Nanobody variants against a bacterial DUF6898 domain-containing protein

The target is a DUF6898 domain-containing protein from bacteria: MAKNERHGAIIEMIGIGRYVKVTAVDTKTGIEASIVGDPRRGDKALRETALKKLDYVLRKKAEEGAR

The starting nanobody, numbered sequentially along its chain: EVQLLESGGGEVQPGGSLRLSCAASGFTLSSYLMSWYRQAPGKQREWVSIIFRSGSTVYAESVKGRFTISRDNAKNTLYLQMSSLRAEDTAVYYCARQSGGGAGYHRGYSSSYWGQGTLVTVKP

Modelled complex:
Amino acid sequence: MAKNERHGAIIEMIGIGRYVKVTAVDTKTGIEASIVGDPRRGDKALRETALKKLDYVLRKKAEEGAR
Amino acid sequence: EVQLLESGGGEVQPGGSLRLSCAASGFTLSSYLMSWYRQAPGKQREWVSIIFRSGSTVYAESVKGRFTISRDNAKNTLYLQMSSLRAEDTAVYYCARQSGGGAGYHRGYSSSYWGQGTLVTVKP
Repeated sequence: MAKNERHGAIIEMIGIGRYVKVTAVDTKTGIEASIVGDPRRGDKALRETALKKLDYVLRKKAEEGAR
Repeated sequence: EVQLLESGGGEVQPGGSLRLSCAASGFTLSSYLMSWYRQAPGKQREWVSIIFRSGSTVYAESVKGRFTISRDNAKNTLYLQMSSLRAEDTAVYYCARQSGGGAGYHRGYSSSYWGQGTLVTVKP
């Protein structure tokens, strides 16, 4: 299910076989990042990982645009 | 070529309802994350709602319970059903195809596409 994890970011978690796909979307930019993780890690850890990846992607995109 | 055409805006009294439509062409709507945004005069554009490829929906807190995002894949059209409208909902509403949908950690932002907007005015 998708929910708003913080201002400006939304997370969707979808089960795929034995794994979970976690997609984080920055609503300000529309940029998304996703991970595939082991559900035994727990929801909190998986969400944190997806958000960290999103923050990395946002940072890299901003650096590319700032050249 | 990707095009998004919003329609359905107009004037409405407080407490009223409107349904906005966004006709998409040049791409399959259900293959992308689709959103509604709005911009009131003198304000920054703000996110209103998103529908994920899976069909899951999320709303900004200010519209939760009053607005419903949906899509009709056969018509390639996105909708925003608005009810219990308030003066603060007055804005130009935009349909957006969000960037992405690719896999991978380093797949960055691709172009977001926006429509021209449709004006919703909630009378005082």

All structures and binding effects described here are computed predictions; none is a measurement.

The first round changes the binder's tyrosine 109 to glycine in CDR3, and the binder ends up with about the same predicted affinity. Tyr109 rests against target Ile31 and Lys61, whereas glycine keeps no lasting contact. The ring seems to contribute little on balance in this setting. The starting design remains the reference.

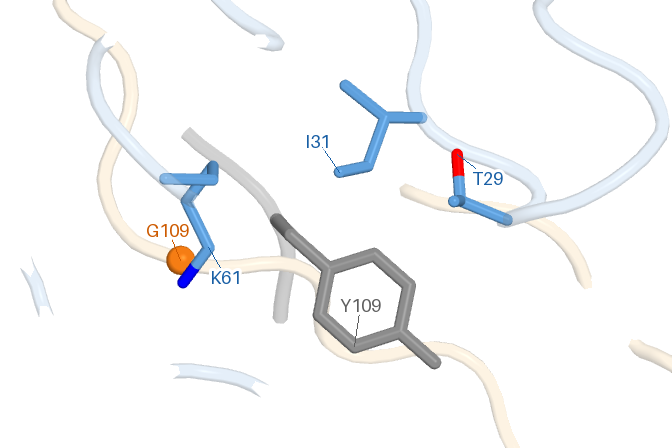
Tyrosine 109 to glycine, with the old side chain in gray, the new residue in orange and target Thr29, Ile31 and Lys61 in blue. Throughout, dashed lines are the polar contacts of just the one model drawn; the text goes by what most predictions agree on, which may be fewer bonds.

Round 2 changes serine 56 to arginine in CDR2, and the expected effect on affinity is detrimental. Ser56 only grazes target Ala2 and Glu12. An arginine might in principle pair with that glutamate, but the variant cannot be placed reliably on the target, so there are no contacts to explain the loss. Ser56 stays.

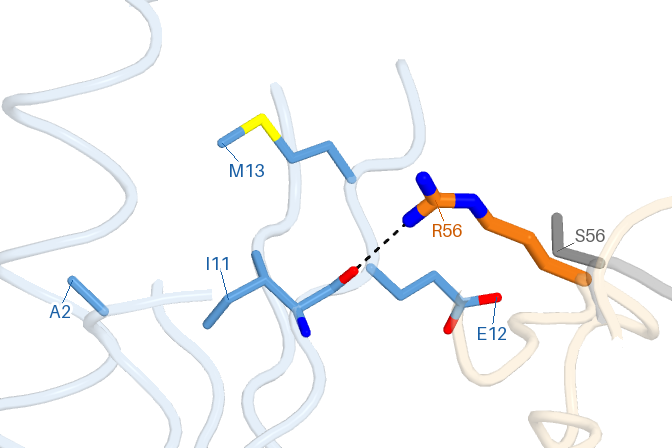
Serine 56 to arginine, with target Ala2, Ile11, Glu12 and Met13.

In round 3, serine 99 to glycine and serine 112 to threonine, both in CDR3, together appear to improve modelled binding. Ser112 only brushes target Thr29, while Thr112 hydrogen-bonds to its backbone. Position 99 stays in light contact with target Gly30 and Glu32 and no longer reaches Ile31. Elsewhere, hydrogen bonds form from binder Ser56 to target Glu12 and from the backbone of binder Gly100 to target Glu32. These polar links may explain the gain, although this round cannot divide the credit. Both edits enter the reference.

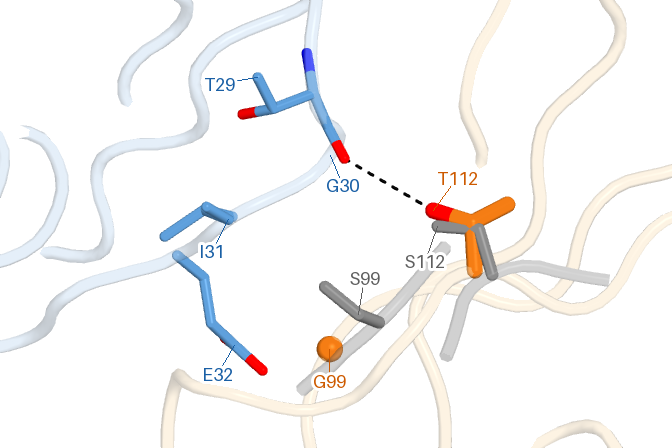
Serine 99 to glycine and serine 112 to threonine, with target Thr29, Gly30, Ile31 and Glu32.

Round 4 takes phenylalanine 52 to leucine in CDR2. Think of it as a large downgrade to predicted binding. The phenyl ring lies against target Ala2 and the strand residues Ile10, Glu12 and Val25, while leucine just reaches Glu12. The binder shifts, its Leu33 leaves target Val25 and Glu32, and its Ser56 loses the bond to target Glu12. A new backbone hydrogen bond from binder Gly99 to target Glu32 does not compensate. Leucine probably cannot cover this surface as a flat ring does, and Phe52 is kept.

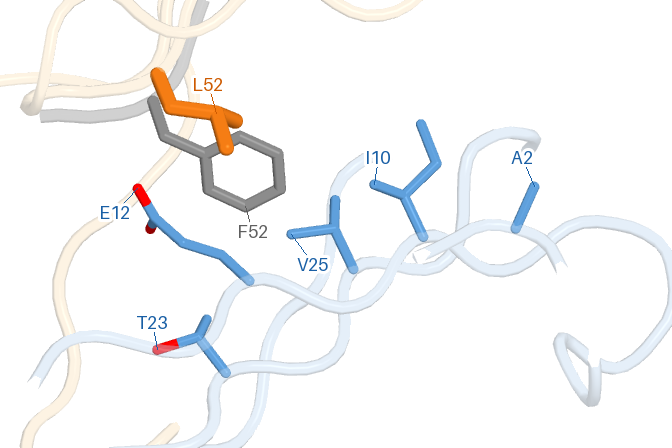
Phenylalanine 52 to leucine, with target Ala2, Ile10, Glu12, Thr23 and Val25.

As for round 5, serine 54 to arginine in CDR2 with threonine 112 to tryptophan in CDR3, the binder is predicted to bind far worse. In the reference, Ser54 hydrogen-bonds to target Glu12 and sits against Ile14, and Thr112 bonds to the backbone of target Thr29. The variant has no dependable bound arrangement. Bulky replacements may crowd sites suited to small hydroxyl side chains, but either edit could be responsible, and neither is kept.

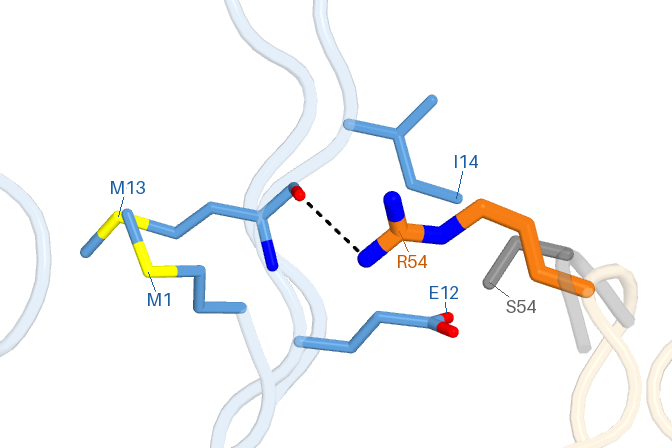
Serine 54 to arginine, with target Met1, Glu12, Met13 and Ile14.

Round 6 applies tyrosine 109 to glycine to the current reference. The computed effect on affinity is beneficial. Here Tyr109 leans on the target helix at Val57 and makes a backbone hydrogen bond to target Lys61, while glycine only skims those residues. The contacts do not explain the gain, though a more flexible loop may settle more easily. The same edit is neutral in round 1, so its value seems to depend on the surrounding CDR3 sequence. Gly109 is carried forward.

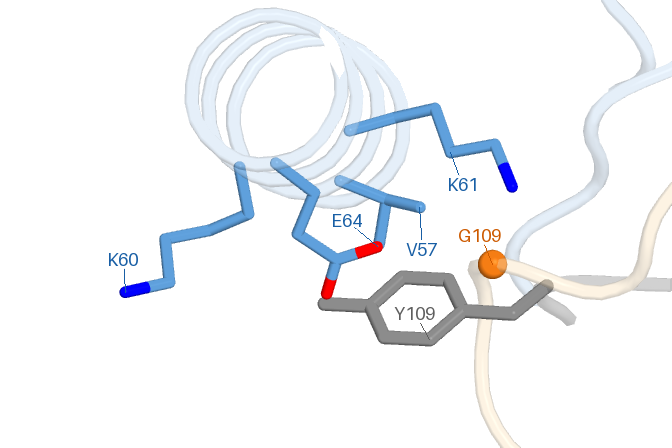
Tyrosine 109 to glycine, with target Val57, Lys60, Lys61 and Glu64.

Round 7 repeats phenylalanine 52 to leucine on this new reference, where it appears to impair predicted binding. Phe52 covers target Ile10, Glu12 and Val25, and leucine retains only Glu12. As in round 4, the likely cost is the loss of hydrophobic contact with the target's Ile10 and Val25. The reference is unchanged.

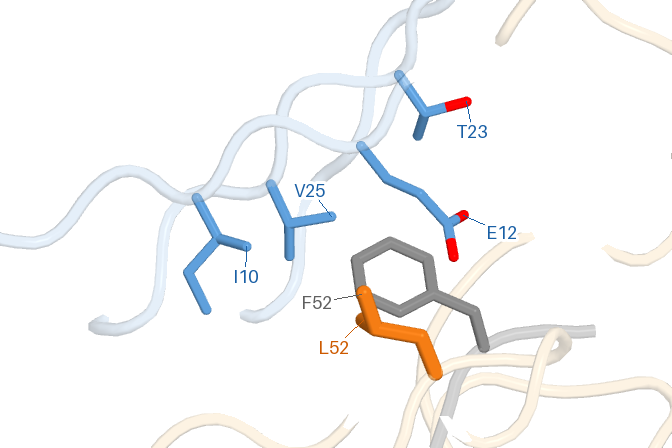
Phenylalanine 52 to leucine, with target Ile10, Glu12, Thr23 and Val25.

Round 8 changes phenylalanine 52 to lysine, which amounts to a severe downgrade in expected binding. No trustworthy complex emerges for the variant. Although target Glu12 offers an opposite charge, a flexible, charged side chain is presumably a poor substitute for a ring over target Ile10 and Val25. Phe52 stays.

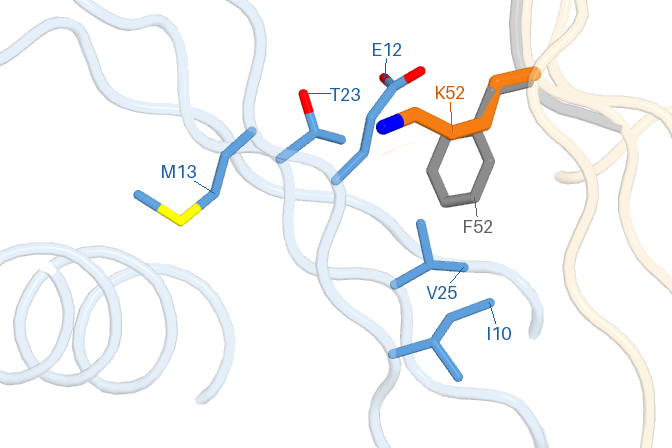
Phenylalanine 52 to lysine, with the variant laid onto the earlier design's pose beside target Ile10, Glu12, Thr23 and Val25.

With round 9, glutamine 98 to glycine in CDR3, the binder ends up with better predicted binding. Gln98 presses against target Gly30, which the new glycine hardly reaches. Other binder residues gain contacts, however: framework Tyr37 hydrogen-bonds to the backbone of target Gly30, Ile50 meets target Val25, and Phe52 extends to target Thr23. The backbone bond from binder Gly100 to target Glu32 is lost. Removing the glutamine plausibly lets the surrounding surface seat more closely, and Gly98 joins the reference.

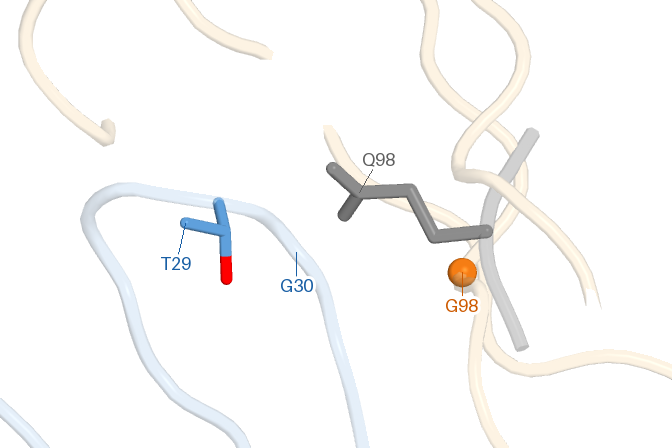
Glutamine 98 to glycine, with target Thr29 and Gly30.

Round 10 changes arginine 53 to asparagine in CDR2. The predicted effect on affinity is strongly detrimental. Arg53 forms a salt bridge with target Glu32, while the shorter, neutral asparagine finds no stable partner. Binder Phe52 also loses touch with target Thr23. This single edit suggests that positive charge with enough reach to meet the glutamate matters a great deal. Arg53 is retained.

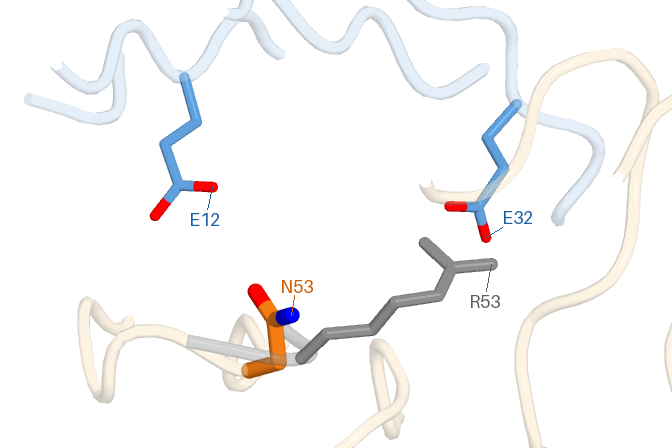
Arginine 53 to asparagine, with target Glu12 and Glu32.

In round 11, leucine 33 to isoleucine in CDR1 and serine 110 to threonine in CDR3 appear to strengthen computed binding. Ile33 lies against target Val25 and Glu32 as leucine does, and Thr110 keeps the backbone hydrogen bond to target Lys61. The other changes look unhelpful: binder Arg53 comes near the like charge of target Lys21, and binder Ser56 loses its bond to target Glu12. The contacts leave the gain unexplained, and neither edit can be credited alone. Both pass into the reference.

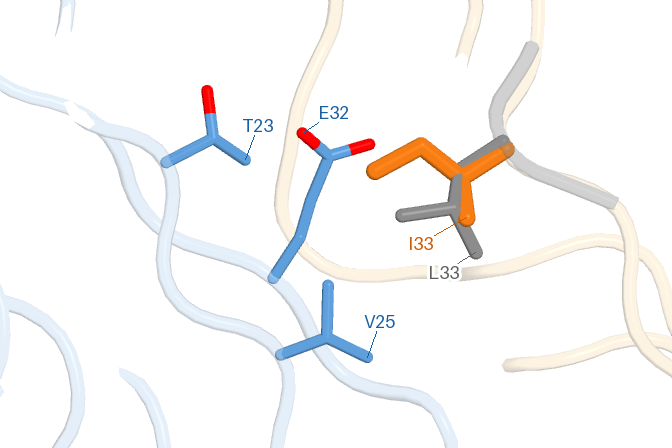
Leucine 33 to isoleucine, with target Thr23, Val25 and Glu32.

Round 12 pairs glycine 99 to proline with serine 111 to arginine in CDR3. Think of the pair as a downgrade to modelled binding. Gly99 by now makes backbone-to-backbone hydrogen bonds with target Gly30 and Glu32. Proline, which has no amide hydrogen, rests on target Ile31 instead. Ser111 lightly touches target Lys61, and arginine holds no steady contact.

Elsewhere, binder Ile33 leaves target Val25 and binder Tyr37 loses its bond to target Gly30. New contacts from binder Ile50, Tyr105 and Thr110 to target Ile10, Lys60 and Lys61, respectively, do not make up the difference. Broken backbone pairing is a plausible cause, though the arginine may share the blame. Both edits are dropped.

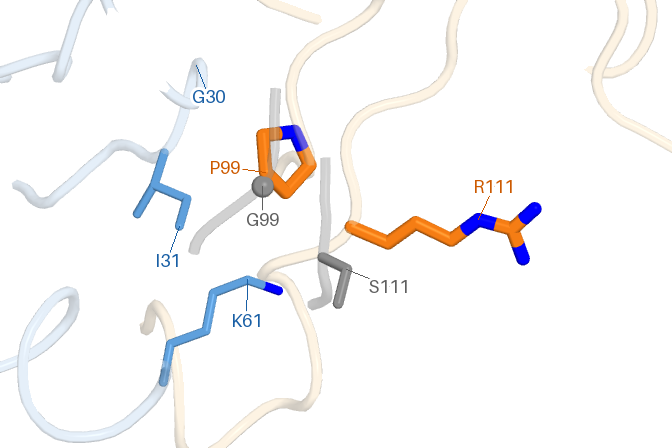
Glycine 99 to proline and serine 111 to arginine, with target Gly30, Ile31 and Lys61.

As for round 13, tyrosine 105 to serine with glycine 108 to phenylalanine in CDR3, the binder is expected to bind about as well as before. Along the target helix, Ser105 gives up the tyrosine's contact with target Lys53, and Phe108 trades a backbone hydrogen bond to target Glu64 for packing against Lys60. Binder Val58 also picks up target Lys3. The gains and losses may simply cancel, and the reference stands.

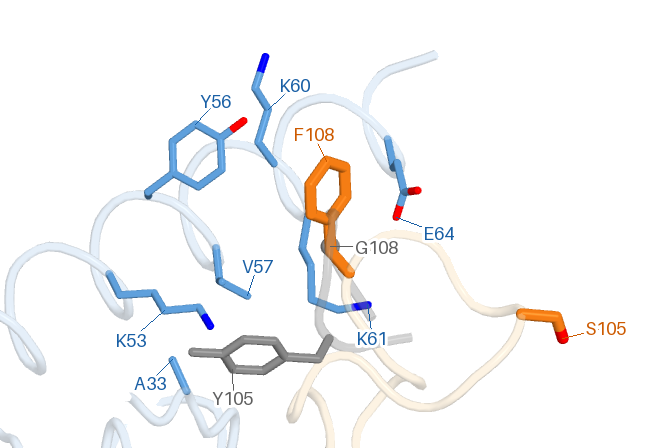
Tyrosine 105 to serine and glycine 108 to phenylalanine, with target Lys53, Tyr56, Val57, Lys60, Lys61 and Glu64.

Round 14 combines isoleucine 50 to leucine in CDR2 with arginine 107 to glycine in CDR3. Essentially no effect on affinity is expected. Leu50 keeps the contact with target Val25 and adds Ile10, but binder Ile33 loses its own hold on that valine. Arg107 merely brushes target Lys60 and Glu64, and glycine brushes only the lysine. Hydrophobic contact seems to be redistributed without net benefit, and neither edit is adopted.

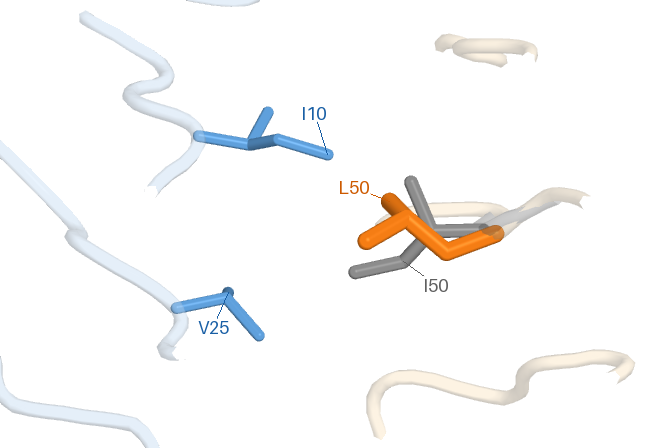
Isoleucine 50 to leucine, with target Ile10 and Val25.

In round 15, arginine 107 to glutamine appears to weaken predicted binding. The faint contacts with target Lys60 and Glu64 disappear. Further away, binder Ile33 leaves target Val25 and binder Tyr37 loses its bond to target Gly30, while binder Val58 gains target Lys3. Round 14 removes the same arginine without a net penalty, so lost charge is a doubtful explanation, and the local contacts offer no clear alternative. Arg107 stays.

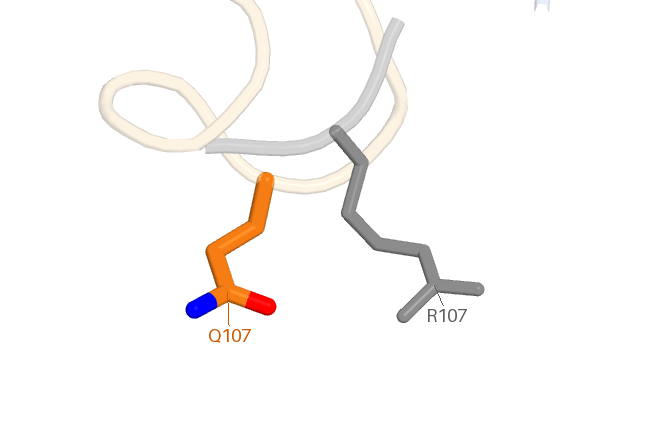
Arginine 107 to glutamine, with the old binder laid onto the new pose and no target residue close enough to be drawn.

Round 16 changes phenylalanine 52 to tyrosine and serine 54 to glutamate. Count this as a major downgrade to computed binding. In the reference, Phe52 spans target Ile10, Glu12, Thr23 and Val25, and Ser54 hydrogen-bonds to target Glu12. The variant's position on the target is too uncertain to interpret. The new glutamate could repel target Glu12, and the tyrosine hydroxyl could be hard to accommodate, but these possibilities cannot be separated. Neither edit is kept.

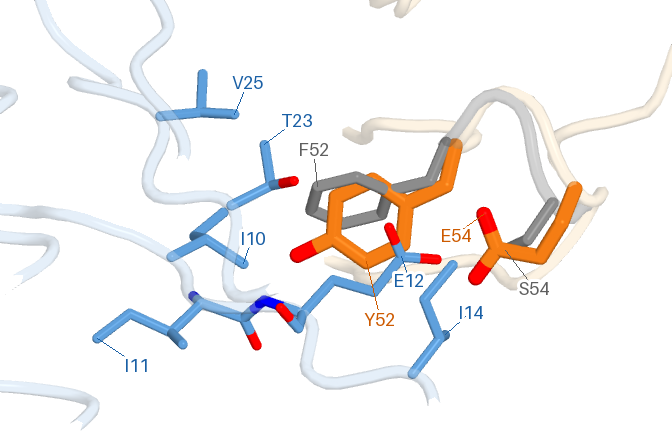
Phenylalanine 52 to tyrosine and serine 54 to glutamate, with the variant laid onto the earlier design's pose beside target Ile10, Glu12, Ile14, Thr23 and Val25.

With round 17, isoleucine 33 to serine in CDR1 and valine 58 to isoleucine in CDR2, the binder ends up far weaker in the prediction. Ser33 hydrogen-bonds to target Glu32 but gives up the nonpolar contact with Val25. Val58 sits against target Ile10, whereas the larger isoleucine only skims Ile10 and Ile11. Binder Ile50 gains target Ile10 and binder Ser56 bonds to target Glu12, yet binder Gly108 and Thr110 lose their backbone bonds to Glu64 and Lys61 on the target helix. Poorer packing and a looser CDR3 may both contribute, and the pair is set aside.

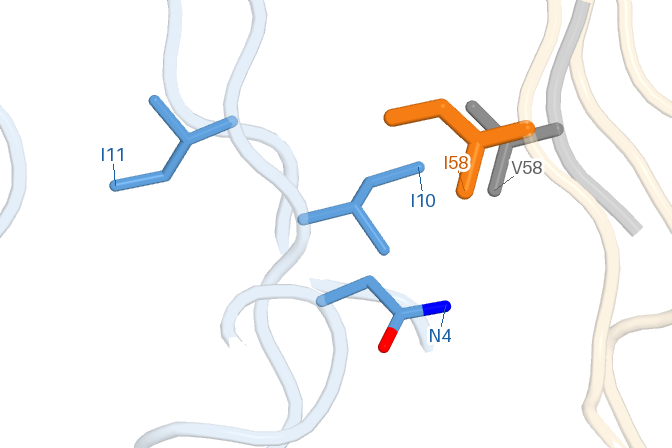
Valine 58 to isoleucine, with target Asn4, Ile10 and Ile11.

Round 18 takes isoleucine 33 to arginine and threonine 110 to tyrosine. The modelled effect on affinity is highly detrimental. Arg33 exchanges target Val25 for Thr23 and forms salt bridges with target Glu12 and Glu32. Tyr110 trades the backbone bond to target Lys61 for contact with Ile31, Glu32, Ala33 and Val57. Meanwhile, binder Arg53 loses its salt bridge to target Glu32, and binder Gly99 loses its pairing with target Gly30 and Glu32. The larger side chains seem to displace interactions worth more than those they add. The reference is unchanged.

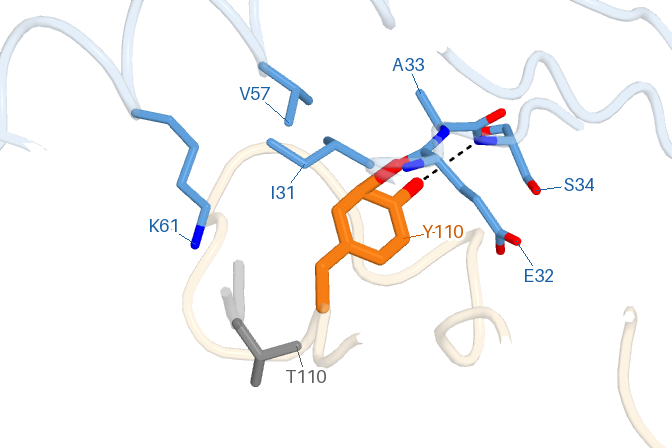
Threonine 110 to tyrosine, with target Ile31, Glu32, Ala33, Ser34, Val57 and Lys61.

In round 19, glycine 99 to serine appears to impair predicted binding. Serine keeps the backbone pairing with target Gly30 and leans on Ile31, but a different hydrogen bond replaces the backbone-to-backbone link with target Glu32. Binder Gly100 gains a backbone bond to that glutamate, while binder Ile33 leaves target Val25. Even a small side chain may disturb the close approach of the two chains, which would fit rounds 3 and 12. Gly99 stays.

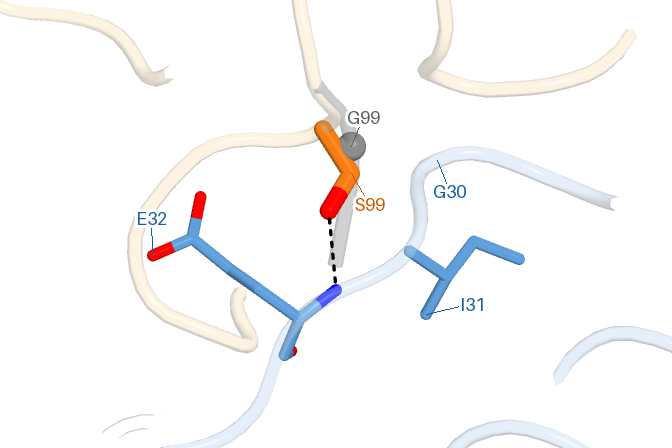
Glycine 99 to serine, with target Gly30, Ile31 and Glu32.

The best design overall is the reference set in round 11. It carries leucine 33 to isoleucine, glutamine 98 to glycine, serine 99 to glycine, tyrosine 109 to glycine, serine 110 to threonine and serine 112 to threonine. It is predicted to bind far better than the starting design, and its interface is modelled with confidence.

Its sequence is: EVQLLESGGGEVQPGGSLRLSCAASGFTLSSYIMSWYRQAPGKQREWVSIIFRSGSTVYAESVKGRFTISRDNAKNTLYLQMSSLRAEDTAVYYCARGGGGGAGYHRGGTSTYWGQGTLVTVKP

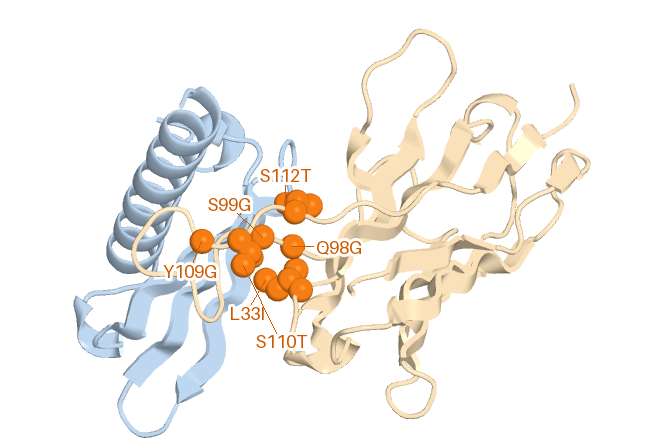
The whole final complex, with the target in pale blue, the binder in pale orange and the side chains that differ from the start as orange spheres.

Against this target, the predictions favor a binder that covers the strand residues Ile10 and Val25 with nonpolar side chains. Binder Phe52 is central, supported by Ile33, Ile50, Val58 and framework Trp47. Beside that patch, they favor the long, positive Arg53 paired with target Glu32. The small Ser54 hydrogen-bonds to target Glu12 and looks worth keeping, although the evidence for positions 33, 54 and 58 comes only from paired edits.

In CDR3, the predictions favor small residues and backbone contact. Glycines at 98, 99 and 109 each have support from a single edit, the last depending on its sequence context. Binder Gly99 pairs with the backbone of target Gly30 and Glu32, while binder Tyr37 and Thr112 hydrogen-bond to the target backbone between Thr27 and Gly30. The binder backbone from Gly108 to Thr110 holds the target helix at Lys61 and Glu64.

The predictions argue against leucine or lysine at binder position 52, a short neutral residue at 53, a side chain at 99, arginine at 56 and glutamine at 107. With less certainty about individual edits, they also disfavor tyrosine at 52, charged residues at 54, polar residues at 33 and large aromatics at 110 or 112. Added contacts do not appear to pay when they cost the binder its Arg53 salt bridge or its Gly99 backbone pairing.